Interviewer: The target is a bacterial fatty acyl-CoA reductase, possibly a single domain of it: MNIVITGASSGIGAALATSLASEHRILAIARSAKALEELAALHSNIVAFPADISKLTESQFSSCLNSAGWTNVDVLVNNAGLLINKPFLNLTDADWQEVYQTNVLAVAHLIRLTFPYLKKSKSPHIVNISSMGGVQGSVKFPGLSAYSSSKGALTILTECLAEEFKEENIRVNTLALGSVQTPMLAKAFPGYQASLNPAEMAKMISWFVTEGSGFFNGKTIPVASETP

The starting binder is a nanobody: EVQLLESGGGLVQPGGSLRLSCAASGFTFYLYLMSWVRQAPGKGPEWVSGIWGRGWKIMYARSVEGRFTISRDNSKNTLYLQMNSLRAEDTAVYYCAKMPFRISLAELELFEHRGQGTLVTVSS

Structure prediction before any mutation:
């Protein structure tokens, strides 16, 4: 399979790329060229593509795929994200714009860029990485209003696109990762040992990416050890 | 003005216990993720533990898990660290920190505000 992964330079994204690279071809997208090149040097099936998705053009994306010899994309994993933790009244308009640009608008943008290549797959699958904080009715944390609402928007986008892409047989699903572990929070708290590490989470996501399209469409699937 | 005042440090024998306190003022305490950060002589800062505003989520560094307990009393605007089974490697200045942050995959910005610290020395 030809698999595009965003947020691939560290954490769950890097672990996922590593896990899939033994059997699949990976296009790893992140802003950090150095981290991506180190990852690609360890795995011949990983192609590094340093980019800011919000600014990525159709010609840049098509040139990247052509250079890699890809005529199709089988899976798009939207894992890149931005979290800002501030009380609601301290969040600026710029903070809101940045969170939504990264977590929502960039996802929609990359889906549009990738769509012509997904149409050429036999079993195209879009997997959006969200958070349990974006699930309606789950426990909410002070300071995460911009982040959690943006992840909620992503789950609704999933449902909308699963319906709209029916004629192209493109499956669209969301994984809502538990509050116990996200790779983004691991950077804030070095040495924190959660119940699930990136490699364990990557195992479940790898199965879902390759096998889940046969069982799920338009679904948000909680991946959490506790009921919020 | 944000103020964080740590206390409760001191000299303790290996295997002993201490309880640190941090009195907070100048901000709405219960809305913030609060942390303990320590700095041993000649080393960089090391995050120890964190607790979300309503105590909903508690996090520990692996090096202290099972030995240290973080808590907060939002009615008193006070953060605590109960340290048990202390070892020589726990010797450090301990700081209370208010920790809003921004994180993307490759970048972390802490909007940290910390106090002056309290010294813990573990020695026989």
């Amino acid at each position: 399979m030809n698999i595009v992964i965003t947020g691939a330079s560290s954490g769950i994204g890097a672990a996922l790329a590593t896990s899939l690279a033994s059997e699949h071809r990976i296009l790893a997208i992140a802003r950090s060229a150095k981290a991506l090149e180190e990852l690609a040097a360890l795995h011949s099936n990983i192609v590094a593509f340093p980019a800011d998705i919000s600014k990525l053009t159709e010609s840049q994306f098509s040139s990247c795929l052509n250079s890699a010899g890809w005529t199709n994309v089988d899976v798009l994993v939207n894992n890149a994200g931005l979290l800002i933790n501030k009380p609601f009244l301290n969040l600026t308009d710029a903070d809101w714009q940045e969170v939504y640009q990264t977590n929502v608008l960039a996802v929609a943008h990359l889906i549009r860029l990738t769509f012509p290549y997904l149409k050429k797959s036999k079993s195209p699958h879009i997997v959006n990485i969200s958070s349990m904080g974006g699930v309606q009715g789950s426990v909410k944390f002070p300071g995460l209003s911009a982040y959690s609402s943006s992840k909620g928007a992503l789950t609704i986008l999933t449902e909308c696109l699963a319906e709209e892409f029916k004629e192209e047989n493109i499956r669209v699903n969301t994984l809502a990762l538990g509050s116990v572990q996200t790779p983004m929070l691991a950077k804030a708290f070095p040495g924190y040992q959660a119940s699930l590490n990136p490699a364990e989470m990557a195992k479940m996501i790898s199965w879902f990416v390759t096998e889940g399209s046969g069982f799920f469409n338009g679904k948000t699937i909680p991946v959490a050890s506790e009921t919020p | 003005e944000v103020q964080l005042l740590e206390s409760g440090g001191g000299l303790v024998q290996p295997g002993g216990s201490l309880r640190l306190s941090c009195a907070a003022s100048g901000f709405t305490f219960y809305l913030y993720l609060m942390s303990w950060v320590r700095q041993a002589p000649g080393k960089g800062p090391e995050w120890v533990s964190g607790i979300w505003g309503r105590g909903w989520k508690i996090m520990y560094a692996r090096s202290v898990e099972g030995r240290f307990t973080i808590s907060r009393d939002n009615s008193k605007n006070t953060l605590y660290l109960q340290m048990n089974s202390l070892r020589a490697e726990d010797t450090a200045v301990y700081y209370c920190a208010k920790m809003p942050f921004r994180i993307s995959l490759a970048e972390l910005e802490l909007f940290e505000h910390r106090g002056q610290g309290t010294l813990v020395t573990v020695s026989s």

Where does it sit?

Designer: Across the target's Leu83 to Asn85 strand and the surrounding loops and helices, which present Phe141, Phe189 and Tyr192. Numbering is sequential along each chain, with no antibody scheme. All structures and changes in binding are computed, not measured.

Interviewer: Take Arg54 to Asn in the binder's CDR2, where arginine rests against target Pro142. The variant and the start bind about equally: true or false?

Designer: False; predicted binding is far worse. No reliable pose emerges, so the contacts cannot explain why.

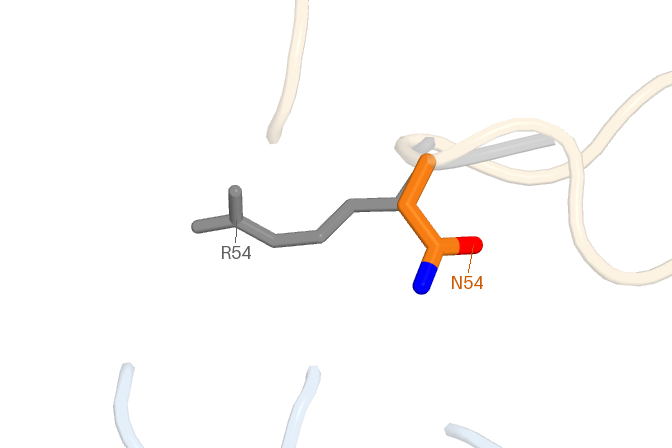
Arg54 to Asn, old binder overlaid on the new pose, with the old side chain gray and the new orange; target residues, otherwise blue, are too distant to appear. Throughout, dashed lines are the polar contacts of just the one model drawn; the text goes by what most predictions agree on, which may be fewer bonds.

Interviewer: In CDR3, Leu105 touches target Gly7 and Ala80, with a backbone hydrogen bond to Ser10. Is Leu105 to Asp deleterious?

Designer: Yes, severely, in the prediction. The nanobody cannot be placed with confidence, and the start remains the best design so far.

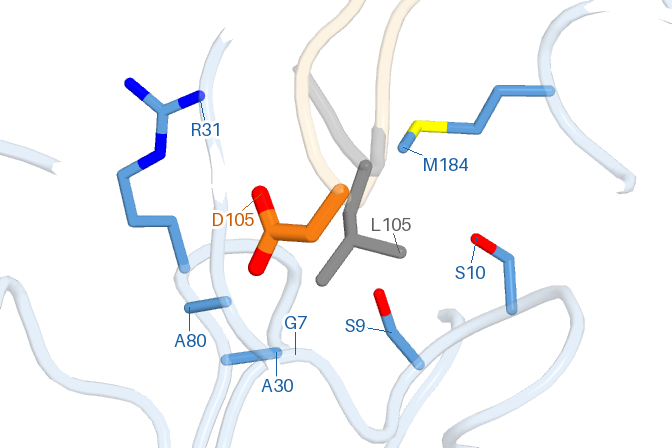
Leu105 to Asp, with target Gly7, Ser10 and Ala80.

Interviewer: Binder Ser104 grazes target Gly81, Leu82 and Lys187. With Ser104 to Asp as the only difference, would binding stay the same?

Designer: No, it is predicted to fall sharply, again without a trustworthy pose to interpret.

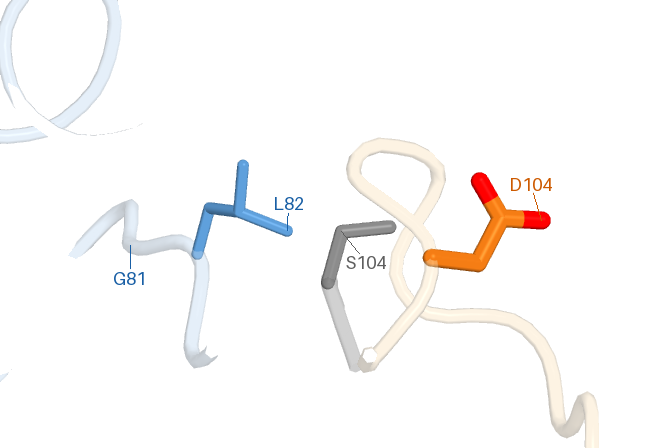
Ser104 to Asp, with target Gly81 and Leu82.

Interviewer: Now pair Pro100 to Val with Leu105 to Asp in CDR3. Proline brushes target Asn85 and Lys86, while leucine sits against Gly7 and Ala80. Does this bind about as well as the start?

Designer: It is predicted to bind better, and both edits carry forward. Val100 leans on target Lys86, and Asp105 keeps the Gly7 contact and Ser10 backbone bond, although binder Phe101 loses target Leu185 and binder Phe111 loses target Lys86. Since Asp105 alone fares badly, valine makes the difference here, perhaps by freeing the loop from proline's rigid ring. Whether Asp105 itself helps is unresolved.

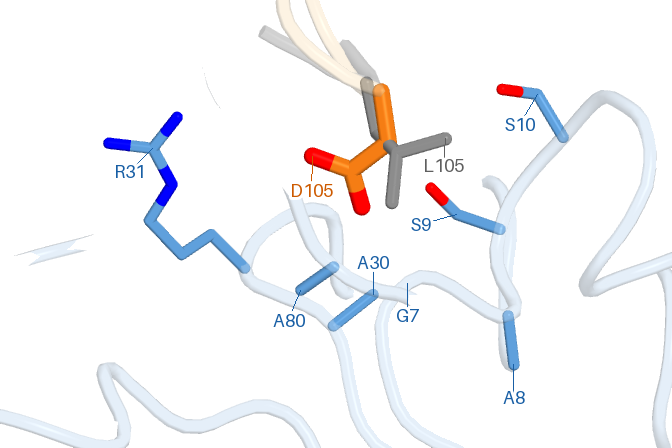
Leu105 to Asp in the paired variant, with target Gly7, Ser9 and Ser10.

Interviewer: Binder Ser104 now skims target Gly81, Leu82 and Met184. Is Ser104 to Ala deleterious?

Designer: No, it is neutral in the prediction, and is not kept. Alanine lightly touches target Arg31, Gly81 and Leu82, while binder Asp105 loses its Gly7 contact. The serine hydroxyl seems dispensable.

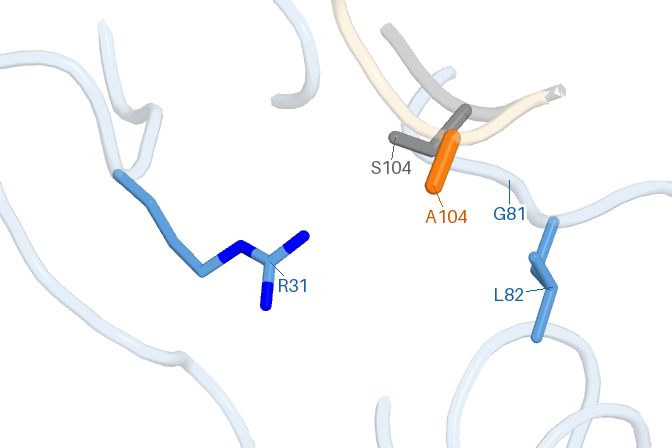
Ser104 to Ala, with target Arg31, Gly81 and Leu82.

Interviewer: In CDR1, Leu31 lies against target Pro87. Would binding stay the same with only Leu31 to Phe?

Designer: Yes, modelled binding is about the same, so leucine stays. Phenylalanine meets the same proline, and binder Asp105 adds a hydrogen bond to target Ser9. Either hydrophobic side chain apparently covers Pro87 adequately.

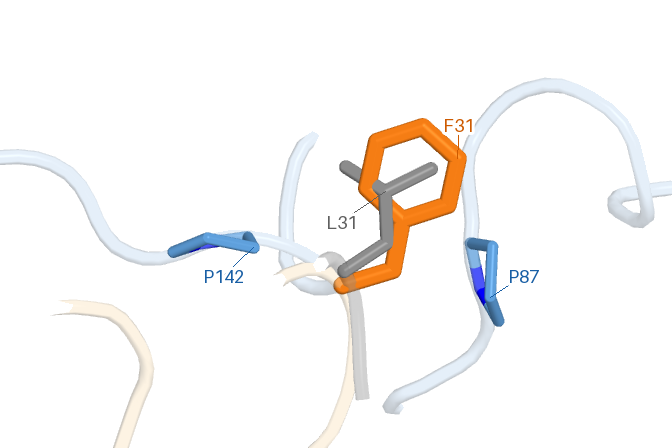
Leu31 to Phe, with target Pro87 and Pro142.

Interviewer: Ala106 in CDR3 has no lasting target contact. Ala106 to Tyr roughly matches the best design so far: true or false?

Designer: True, as computed. Tyrosine lies against target Arg31 and hydrogen-bonds to it, and binder Asp105 again bonds to target Ser9. Those gains may only repay the cost of immobilizing a large side chain. Alanine stays.

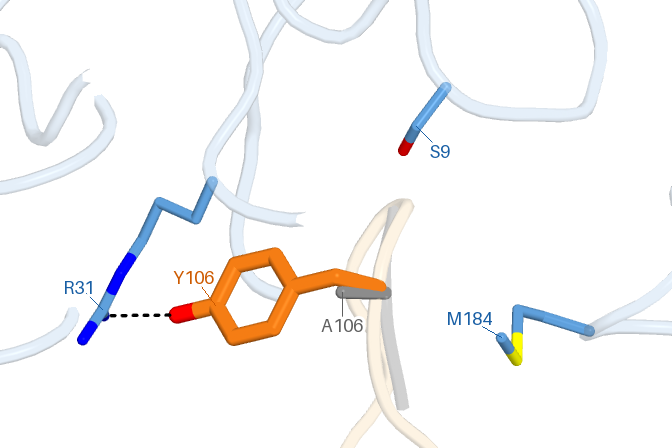
Ala106 to Tyr, with target Ser9, Arg31 and Met184.

Interviewer: Binder Ser104 still only skims target Gly81, Leu82 and Met184. Is Ser104 to Asp deleterious with Val100 and Asp105 present?

Designer: No, it is predicted to be advantageous, and carries forward. Aspartate forms a salt bridge with target Arg31, contacts Leu82 and makes a backbone hydrogen bond to Lys187. Binder Lys57 gains target Val180 and binder Asp105 bonds to target Ser9, though binder Arg102 comes near the similarly charged target Arg31. Charge pairing plausibly supplies what serine and alanine cannot. The same edit fares badly in the starting design, so it probably needs the altered loop to position it.

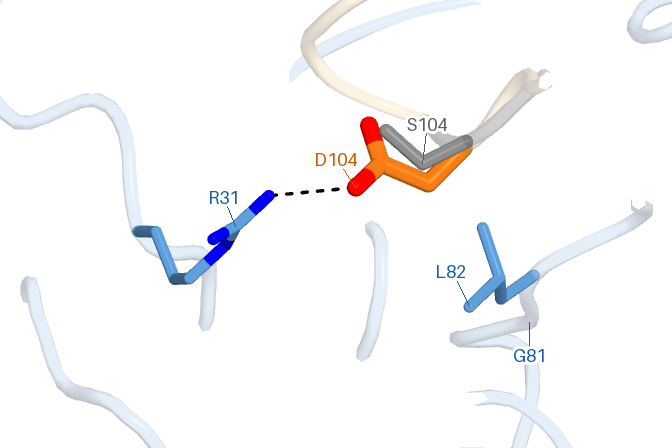
Ser104 to Asp, with target Arg31, Gly81 and Leu82.

Interviewer: Consider Trp52 to Leu with Phe101 to Trp. In CDR2, Trp52 meets target Phe141. In CDR3, Phe101 nestles among target Leu83, Asn85, Leu185, Ala188 and Phe189, bonding backbone to backbone with Asn85. Would binding be unchanged?

Designer: No, predicted binding drops steeply, with no dependable pose, and neither edit is kept. Tryptophan may crowd the pocket, or leucine may cover too little, but the pair cannot separate those effects.

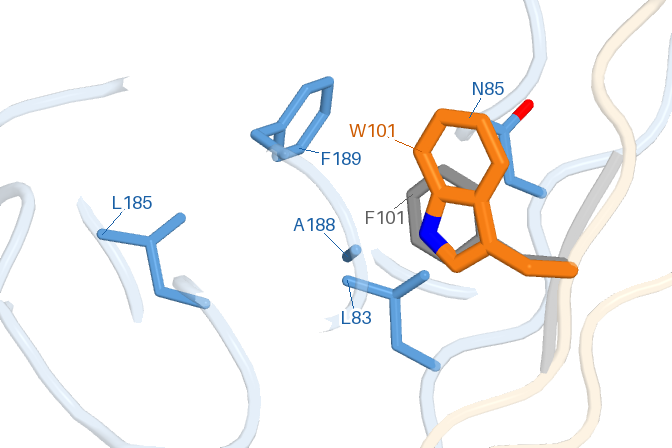
Phe101 to Trp, with target Leu83, Asn85, Leu185 and Phe189.

Interviewer: Met59 in CDR2 contacts target Phe189 and Tyr192, and binder Val100 now only brushes target Asn85 and Lys86. Met59 to Tyr with Val100 to Asp binds about like the best design so far: true or false?

Designer: False; it is predicted to bind worse, and both are dropped. Tyr59 keeps target Tyr192 but loses Phe189, while Asp100 touches Lys86 without a salt bridge. Binder Asp105 also loses a backbone bond to target Lys187. Poorer hydrophobic fit or an unpaired charge could be responsible.

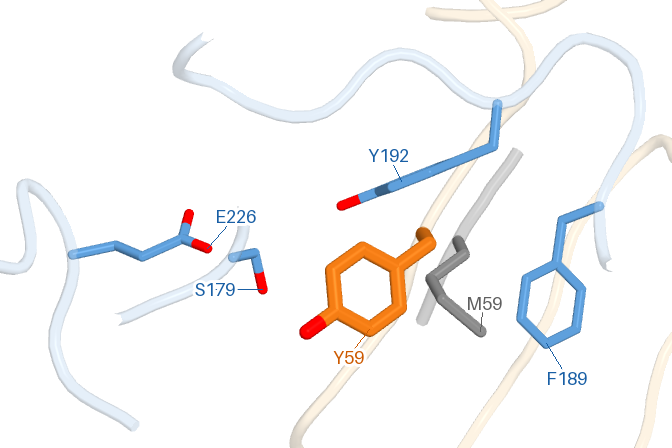
Met59 to Tyr, with target Phe189 and Tyr192.

Interviewer: Is Trp52 to Met deleterious, given that tryptophan rests on target Phe141?

Designer: Yes, in the prediction. Methionine still reaches Phe141, but binder Lys57 loses target Val180. A flexible chain probably replaces a broad aromatic face imperfectly, and tryptophan stays.

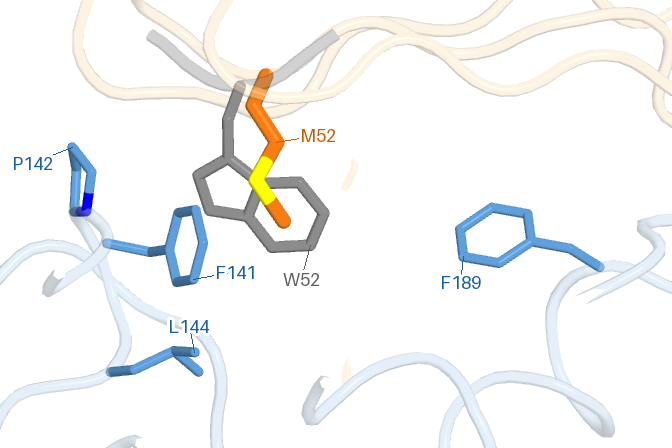
Trp52 to Met, with target Phe141, Pro142 and Leu144.

Interviewer: If Trp52 to Val were the only difference, at that same contact, would binding hold?

Designer: No, it is predicted to decrease greatly, so the edit is dropped. Valine makes no stable target contact, and binder Lys57 and Asp105 lose target Val180 and Lys187, respectively. The order of tryptophan, methionine, then valine suggests that reach and surface area matter here.

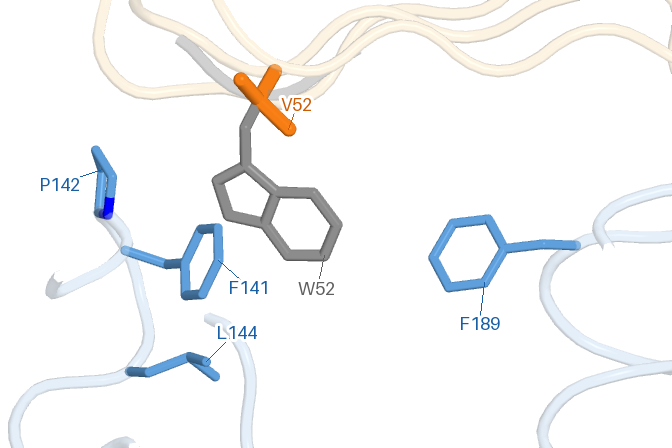
Trp52 to Val, with target Phe141, Pro142 and Leu144.

Interviewer: Lys57 in CDR2 lies against target Phe141 and Val180. Lys57 to Met leaves binding about equal: true or false?

Designer: False; predicted binding improves, and the edit carries forward. Methionine keeps only Phe141, while binder framework residue Arg62 gains a hydrogen bond to target Gln193. An uncharged chain of similar length may suit this hydrophobic surface because it sheds water more easily.

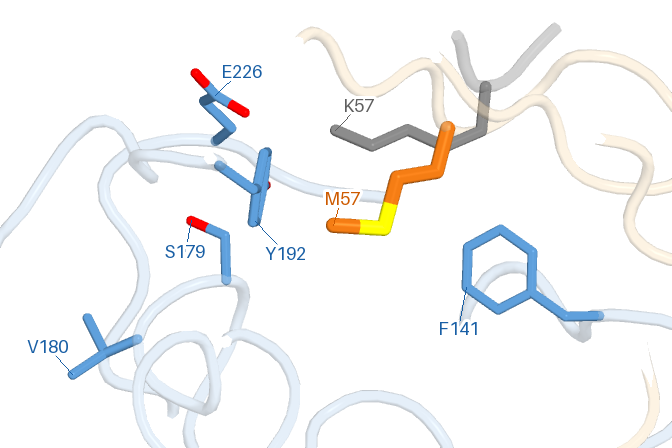
Lys57 to Met, with target Phe141, Val180 and Tyr192.

Interviewer: Binder Phe101 sits among target Leu83, Asn85, Leu185 and Phe189, retaining its backbone bond to Asn85. Is Phe101 to Ser deleterious?

Designer: Yes, the predicted loss is large, and no credible pose remains. Small, polar serine would presumably leave this mostly hydrophobic pocket unfilled. Phenylalanine stays.

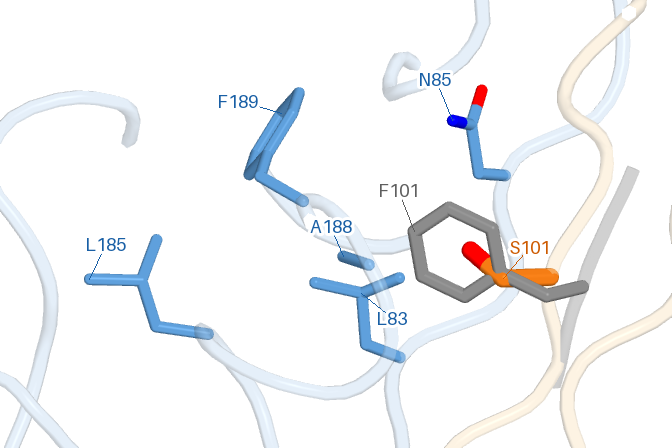
Phe101 to Ser, with target Leu83, Asn85, Leu185 and Phe189.

Interviewer: In CDR2, Trp56 covers target Val139 and Phe141, and Met59 covers target Phe189 and Tyr192. Would binding stay the same with Trp56 to Ile plus Met59 to Leu?

Designer: Yes, it is expected to stay about level, and neither is kept. Ile56 retains only Phe141, while Leu59 keeps both partners and adds target Val180. Binder Phe101 and Ile103 lose packing against target Phe189 and Leu83, respectively. Both edits may be tolerated, or their effects may cancel.

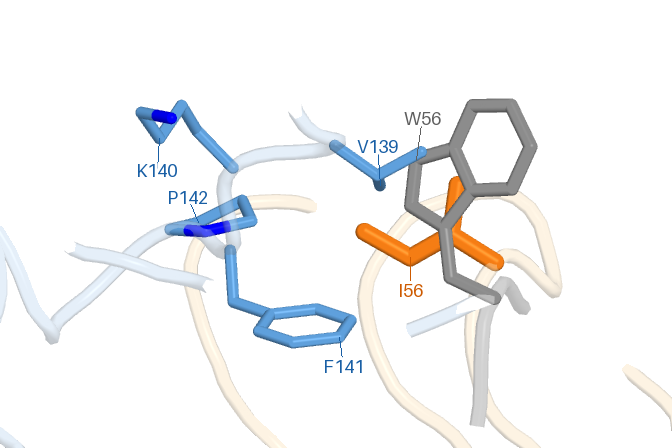
Trp56 to Ile, with target Val139 and Phe141.

Interviewer: Which design is best overall?

Designer: The one combining Lys57 to Met, Pro100 to Val, Ser104 to Asp and Leu105 to Asp: EVQLLESGGGLVQPGGSLRLSCAASGFTFYLYLMSWVRQAPGKGPEWVSGIWGRGWMIMYARSVEGRFTISRDNSKNTLYLQMNSLRAEDTAVYYCAKMVFRIDDAELELFEHRGQGTLVTVSS

It is predicted to bind far better than the start, with moderate confidence in its modelled interface.

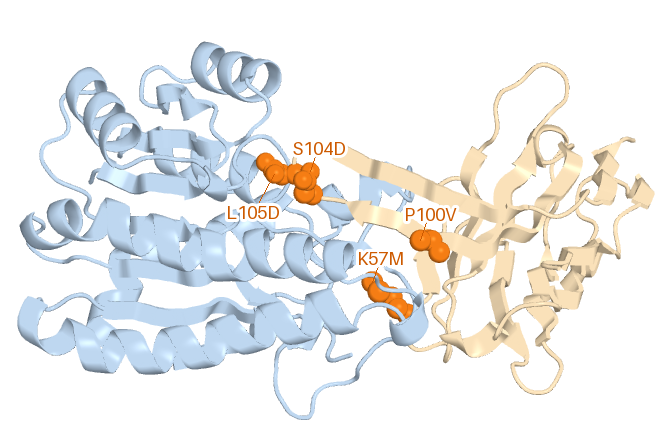
The whole final complex, target pale blue and binder pale orange, with side chains that differ from the start as orange spheres.

Interviewer: What does this target want from a binder?

Designer: The predictions favor two aromatic anchors: binder Phe101 in the pocket between target Leu83 and Phe189, and binder Trp52 against target Phe141. Around them they favor uncharged Met57 and hydrophobic side chains at binder positions 56 and 59. Binder Phe101 and Ile103 bond to the target strand's backbone, and binder Arg102 pairs with target Glu98, though positions 102 and 103 go unvaried.

They also favor binder Asp104 facing target Arg31, provided Val100 and Asp105 accompany it. Larger rings at binder positions 31 and 106 bring no clear benefit. The predictions argue against shrinking either anchor, replacing binder Arg54 with asparagine, combining Tyr59 with Asp100, or adding aspartate alone at 104 or 105 while Pro100 remains.